Nanobody variants against a streptococcal SRPBCC family protein

The target is an SRPBCC family protein from Streptococcus: MKTYTDKLVVNMKAEVAWEALKMMDKWLPNLSTNQAIHFEGGEDFFYEGRKYDIVTKEGIKMSCEISEVNEEAFWIEIHARHSLLHSILNCQVIPLTSSSCQLVRTQSYPGFVGFLFNLFFKRREAGETSEYLEVWKNYAQNQFQTL

The starting nanobody, numbered sequentially along its chain: QVQLVESGGGLVQAGGSLRLSCAASGRTDKINKYGWYRQAPGKQRELVAAINRSDRPTYGDFVKGRFTISRGNAKNTVYLQMNSLSVEDTAVYYCAAKILVFTDEYNPTPKRIDYWGQGTQVTVSS

In silico complex, binder last:
Amino acid sequence: MKTYTDKLVVNMKAEVAWEALKMMDKWLPNLSTNQAIHFEGGEDFFYEGRKYDIVTKEGIKMSCEISEVNEEAFWIEIHARHSLLHSILNCQVIPLTSSSCQLVRTQSYPGFVGFLFNLFFKRREAGETSEYLEVWKNYAQNQFQTL
Amino acid sequence: QVQLVESGGGLVQAGGSLRLSCAASGRTDKINKYGWYRQAPGKQRELVAAINRSDRPTYGDFVKGRFTISRGNAKNTVYLQMNSLSVEDTAVYYCAAKILVFTDEYNPTPKRIDYWGQGTQVTVSS
């Protein structure tokens, strides 16, 4: 199974970055690859089992679920599907000091369809991974740290 | 370092109800999710229901609203209320607890450790 990992050290408490990750519905549409996010309202966005859809700029609908959460480890796992394509996203906040942490994002594509997708779209996925971390960081800074 | 003890299985007539209990002991503060699984003779083990730390349940497709997973007041006991039972529900039912282990080596993919009870037989007669 092929994986792509990127990391970003940020000057904020791990708890701040984690709270920003839990608000991903607010910043996922800001990624250059995304057109829209859709999910059922009536409760807060973030919980284990939350289903949502990401519509890409190409019009592809990715059906997503926050499949597992560990608050103590600042970690989530998200499964996304379109047709036979399945991707697994892991995000984690790793504390470094009392005022800094590392944001980590790993994306993987299991199975034969995922293998073929990775061969043809590897460069696009690398760019999206890096942008994900930057947009996450920027949201955290704008919402929780006055500049 | 987690022990799970199931109870409440037995013989019940079709259309009847049964309540399974699972008592957890040991390092229960580290448990990320509890689950009920079942295995009928000659079949693979399948998820019946799971409940996370926020008491949010998930169910296998075959449940169709008939079963309910819940946690006791102390959070160390997990229940499975089984209603409208049919012969197809005959199986050994297992309680499971899932723990996630994160290493210091910057591995964002945790090791998953599952603990299992010994199982309790549920037999549904027609």

Everything said here about structures and binding comes from computational prediction, and none of it has been measured.

What happens when Pro110Leu puts a branched side chain into the binder's CDR3 loop?

Result: Computed binding drops sharply, and the starting design remains the running best. Pro110 rests against the target's Trp75, whereas the leucine design cannot be placed reliably on the target. Leucine is also hydrophobic, so proline's compact shape or its restraint of the backbone probably matters.

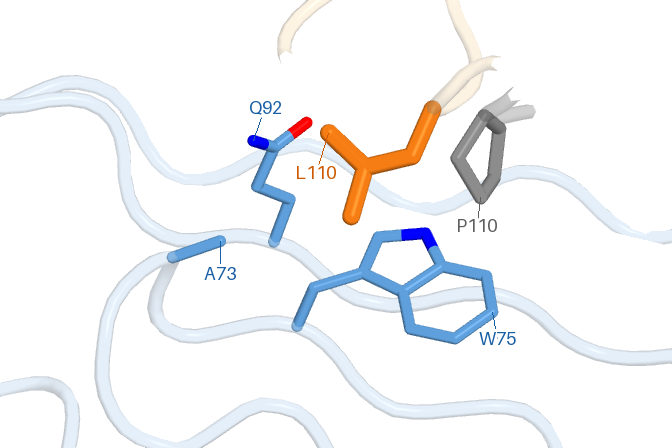
Pro110Leu beside target Ala73, Trp75 and Gln92, with the old side chain gray, the new one orange and target residues blue. Dashes in these pictures mark polar contacts in a single prediction; the text goes by what most predictions agree on, which may be fewer bonds.

How does the CDR3 pair Lys98Arg/Pro108Gly fare?

Result: The modelled interface improves greatly, and both mutations enter the running best. Lys98 only grazes the target's Glu68, but the longer arginine forms a salt bridge with it. Gly108 gives up proline's contact with target Val104 while keeping its backbone hydrogen bond to Trp75, and the binder's Phe102 gains contact with target Gln92. The salt bridge, a freer backbone or both could be responsible.

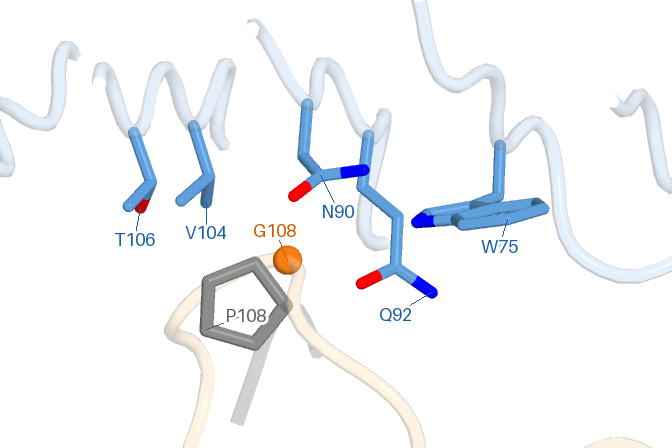
Pro108Gly among target Trp75, Asn90, Gln92, Val104 and Thr106.

What does a larger aromatic group do in CDR3, as in Tyr106Trp?

Result: Computed binding is essentially unchanged, so tyrosine stays. It only brushes the target's Val104, and tryptophan finds no lasting partner for its extra surface.

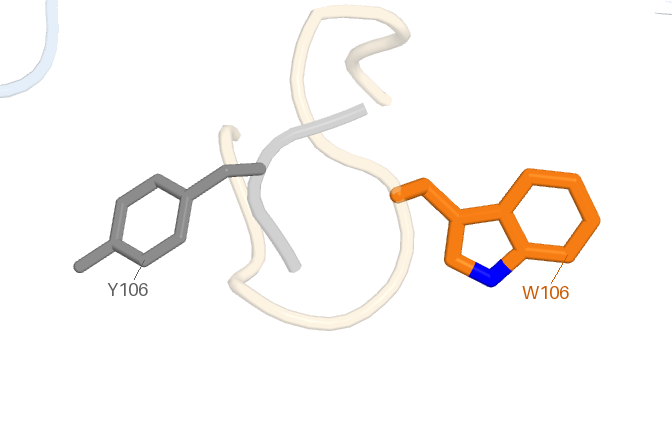
Tyr106Trp, with the old binder laid onto the new pose and no target residue near enough to draw.

And what of a polar amide at the same position, Tyr106Gln?

Result: This design is a better predicted binder and becomes the running best. Glutamine makes no steady contact itself, but the binder's Asn52 gains a hydrogen bond to target Glu48, and its Thr109 settles against target Asn90 and Thr106. The benefit seems indirect, perhaps because the loop sits differently without an aromatic ring.

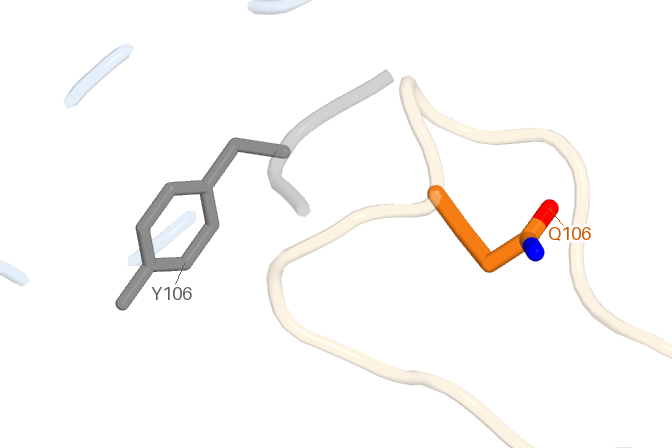
Tyr106Gln, with the old binder overlaid on the new pose and no target residue within drawing range.

What follows when Asn32Gly removes a side chain from CDR1?

Result: The modelled interaction gets much weaker, and asparagine is retained. Asn32 hydrogen bonds to the target's Glu68, Asn70 and Val69 backbone, and also lies against Asn70. Glycine holds none of these contacts. The loss spreads to other binder residues: Lys33 leaves target Glu68, Asn52 loses its hydrogen bond to Glu48, and Thr109 parts from Asn90.

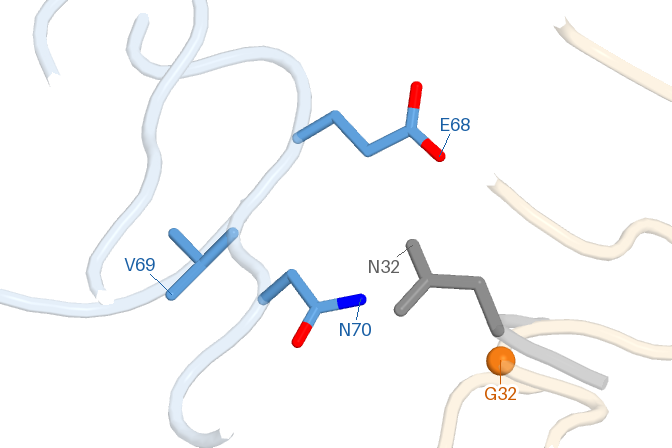
Asn32Gly facing target Glu68, Val69 and Asn70.

How do two aromatic residues in CDR3, Arg98Phe/Gln106Tyr, compare with the running best?

Result: Computed binding goes down, and neither mutation is kept. Phenylalanine cannot replace arginine's salt bridge to target Glu68, while position 106 has no steady contact before or after. The binder's Asn32 loses its bond to the target's Val69 backbone, and its Thr109 lifts off target Asn90 and Thr106. Since tyrosine undoes an earlier gain, the decline cannot be assigned to Phe98 alone.

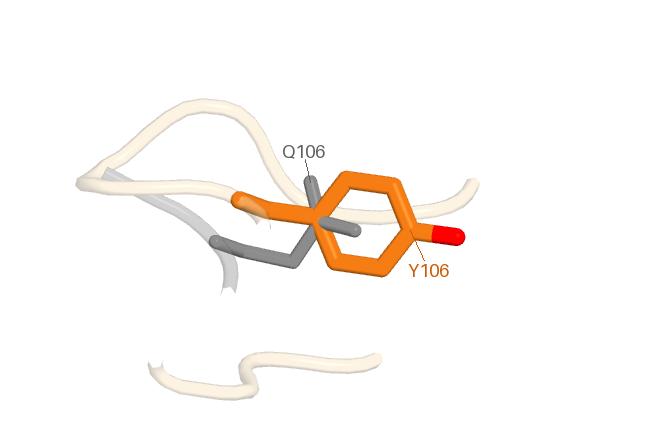
Gln106Tyr, with no target residue close enough to show.

What if Phe102Asp trades a CDR3 ring for a small acid?

Result: The modelled interface deteriorates severely, so Phe102 stays. Its ring lies against the target's Asn70, Ala73, Trp75 and Gln92, and with aspartate no dependable binding arrangement emerges. Aspartate likely sacrifices that packing while bringing negative charge to an already acidic surface.

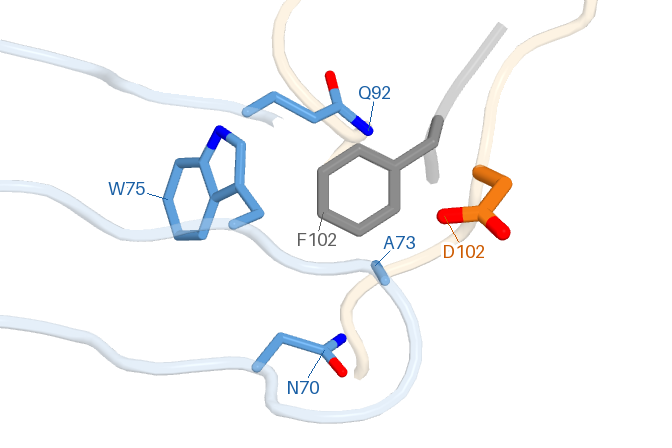
Phe102Asp beside target Asn70, Ala73, Trp75 and Gln92.

Back in CDR1, what is the effect of Lys33Tyr?

Result: This is a far poorer predicted binder, and it is set aside. Lys33 forms a salt bridge with the target's Glu48 and leans on Glu68, whereas the tyrosine design has no trustworthy placement. A neutral ring presumably cannot stand in for a flexible, positive side chain between two acids.

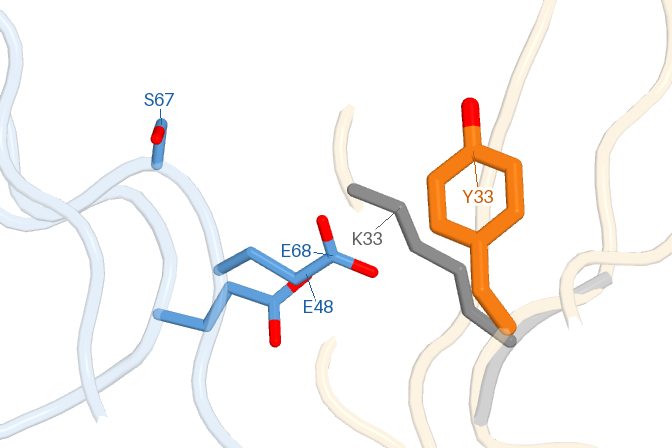
Lys33Tyr laid onto the earlier design's pose, near target Glu48, Ser67 and Glu68.

How does CDR3 respond to the smallest residue at position 110, with Pro110Gly?

Result: The modelled interaction weakens, and proline is kept. Glycine scarcely reaches the target's Trp75, and the binder's Phe102 loses contact with target Gln92. The penalty is milder than with leucine, but both substitutions suggest that a compact, rigid ring suits this spot.

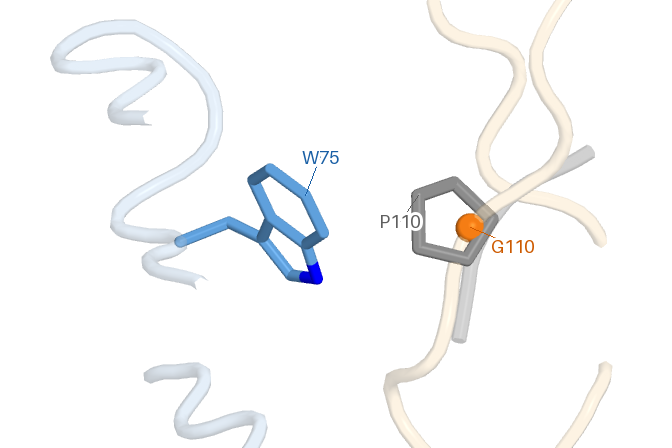
Pro110Gly next to target Trp75.

What does Asn32Arg do by adding positive charge to CDR1?

Result: Computed binding falls steeply, leaving the running best as it is. Asparagine's hydrogen bonds to target Glu68, Val69 and Asn70 give way to a complex that cannot be modelled with confidence. Taken with glycine, this suggests that the amide's size and bonding geometry matter more here than a charge opposite to the target's.

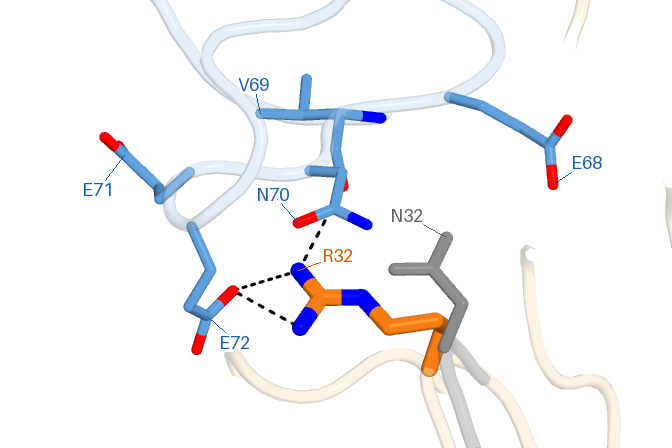
Asn32Arg alongside target Glu68, Val69, Asn70, Glu71 and Glu72.

What about a short hydroxyl side chain near the base of CDR3, Arg98Ser?

Result: The modelled interface deteriorates greatly, and arginine remains. Serine has neither the charge nor the reach to reproduce the salt bridge with target Glu68, and the binder's position becomes uncertain. This single mutation supports a role for Arg98 in its own right.

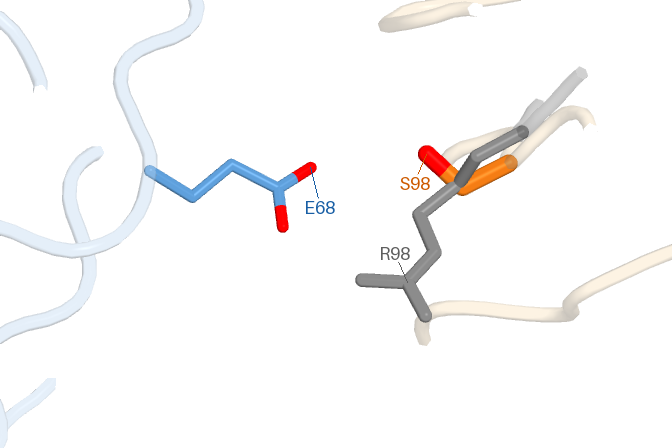
Arg98Ser opposite target Glu68.

Toward the other end of CDR3, how does Arg112His turn out?

Result: Computed binding holds about level, and the mutation is not adopted. Arg112 forms salt bridges with the target's Glu68 and Glu77, while histidine offers a hydrogen bond to Glu68. The binder's Leu100 also loses contact with that glutamate. The contacts do not explain why these losses cost so little.

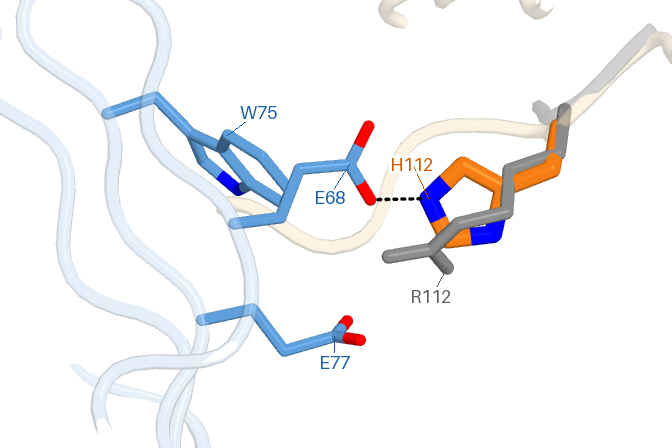
Arg112His near target Glu68, Trp75 and Glu77.

And if that position takes lysine, Arg112Lys?

Result: The modelled interaction gets stronger, and Lys112 joins the running best. Lysine keeps the salt bridges to target Glu68 and Glu77, while the binder's Leu100 again leaves Glu68. Its smaller charged group may fit more easily, though the contacts give no clear reason for the gain.

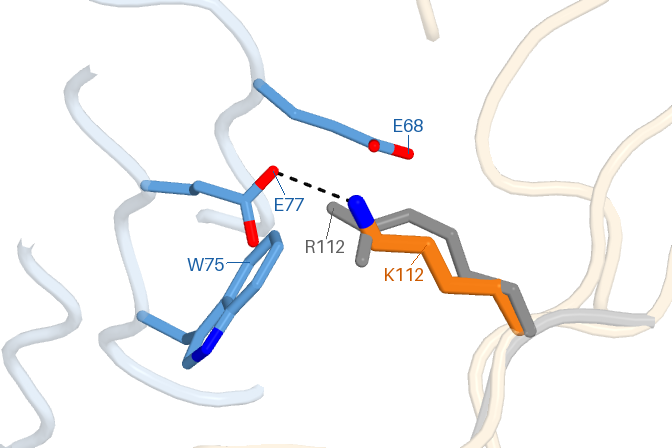
Arg112Lys near target Glu68, Trp75 and Glu77.

What comes of placing a charge in the middle of CDR3 with Gln106Arg?

Result: The design is about as good a predicted binder, so glutamine stays. In the current running best, Gln106 touches the target's Ile94 and bonds through its backbone to Lys7. Arginine has no steady contact, and the binder's Glu105 also loses its backbone bond to Lys7. In possible compensation, the binder's Asn107 meets target Thr5 and hydrogen bonds to Lys7.

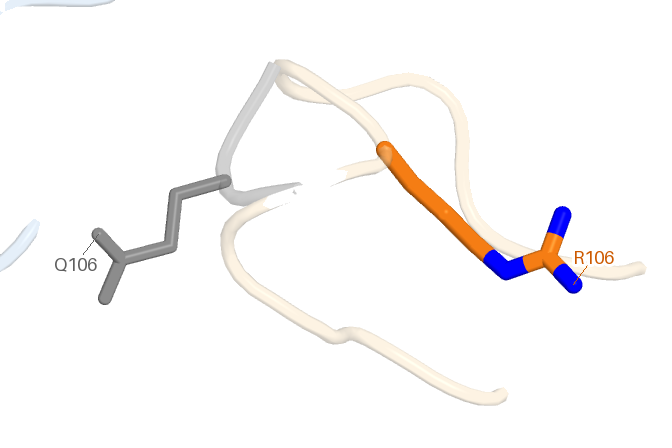
Gln106Arg, with the old binder laid onto the new pose and no target residue near enough to appear.

How does Thr58Gln/Thr109His, spanning CDR2 and CDR3, perform?

Result: Computed binding declines, and both threonines are retained. Thr58 only skims target Glu48 and Gly49, whereas glutamine bonds to the Glu48 backbone. His109 stays against target Thr106 and exchanges packing on Asn90 for a hydrogen bond. The binder's Leu100, Phe102 and Asn107 gain contacts, but its Asn32 stops packing against target Asn70, and its Glu105 and Gln106 lose their backbone bonds to target Lys7. These losses may outweigh the gains, though neither mutation can be singled out.

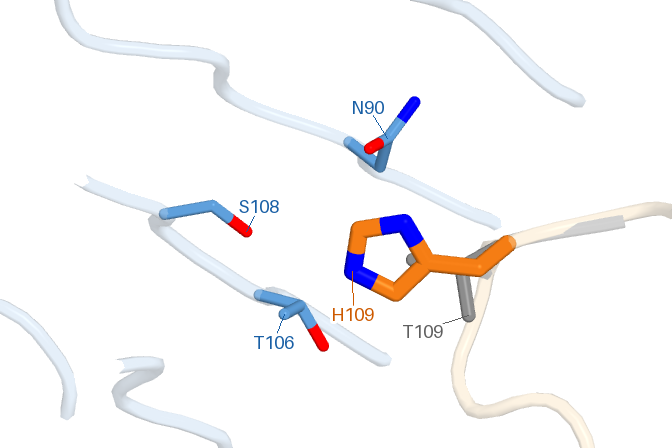
Thr109His beside target Asn90, Thr106 and Ser108.

What happens when neighbouring CDR3 residues change together in Gly108Ala/Thr109Asp?

Result: The modelled interaction becomes far weaker, and the pair is dropped. Gly108 bonds through its backbone to target Trp75 and Thr109 sits against target Asn90 and Thr106, but the new design finds no convincing fit. Alanine might restrict the turn, or aspartate might bring charge into a packed site; this design cannot separate the two.

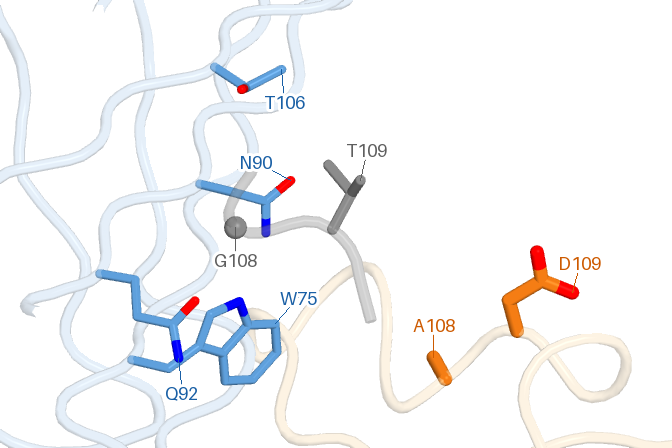
Gly108Ala/Thr109Asp laid onto the earlier design's pose, by target Trp75, Asn90, Gln92 and Thr106.

The best design overall, a far better predicted binder than the start, carries Lys98Arg/Tyr106Gln/Pro108Gly/Arg112Lys: QVQLVESGGGLVQAGGSLRLSCAASGRTDKINKYGWYRQAPGKQRELVAAINRSDRPTYGDFVKGRFTISRGNAKNTVYLQMNSLSVEDTAVYYCAARILVFTDEQNGTPKKIDYWGQGTQVTVSS

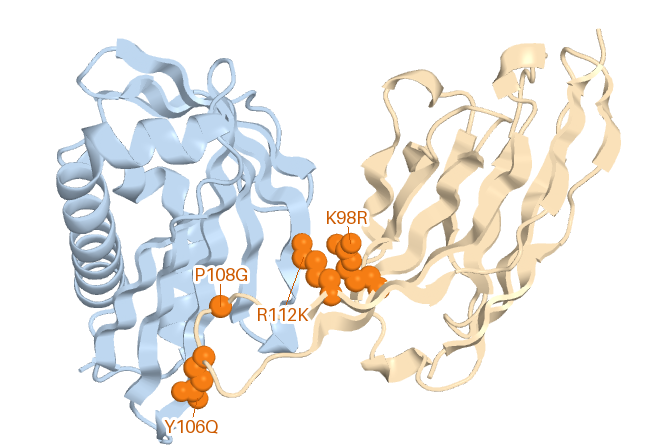
The whole final complex, with the target pale blue, the binder pale orange and side chains that differ from the start as orange spheres.

What, then, does this target want? The predictions favor well-placed positive side chains against its glutamates: binder Lys33 at target Glu48, Arg98 at Glu68, and Lys112 at Glu68 and Glu77, where lysine does better than arginine or histidine. The binder's Arg53 and Arg56 also pair with target Glu72 and Glu43, though neither is varied. At binder position 32, the preference is for asparagine's compact, hydrogen-bonding amide.

Around the target's Trp75, the predictions favor an aromatic ring at binder position 102 and proline at 110. The binder's Gly108 and Thr109 belong to the best arrangement, although neither is tested alone, and its position 106 appears to prefer a flexible polar side chain to an aromatic one. The changes to avoid in the binder are removing the charge at 33 or 98, putting glycine or arginine at 32, making 102 acidic, and exchanging Pro110 for leucine or glycine.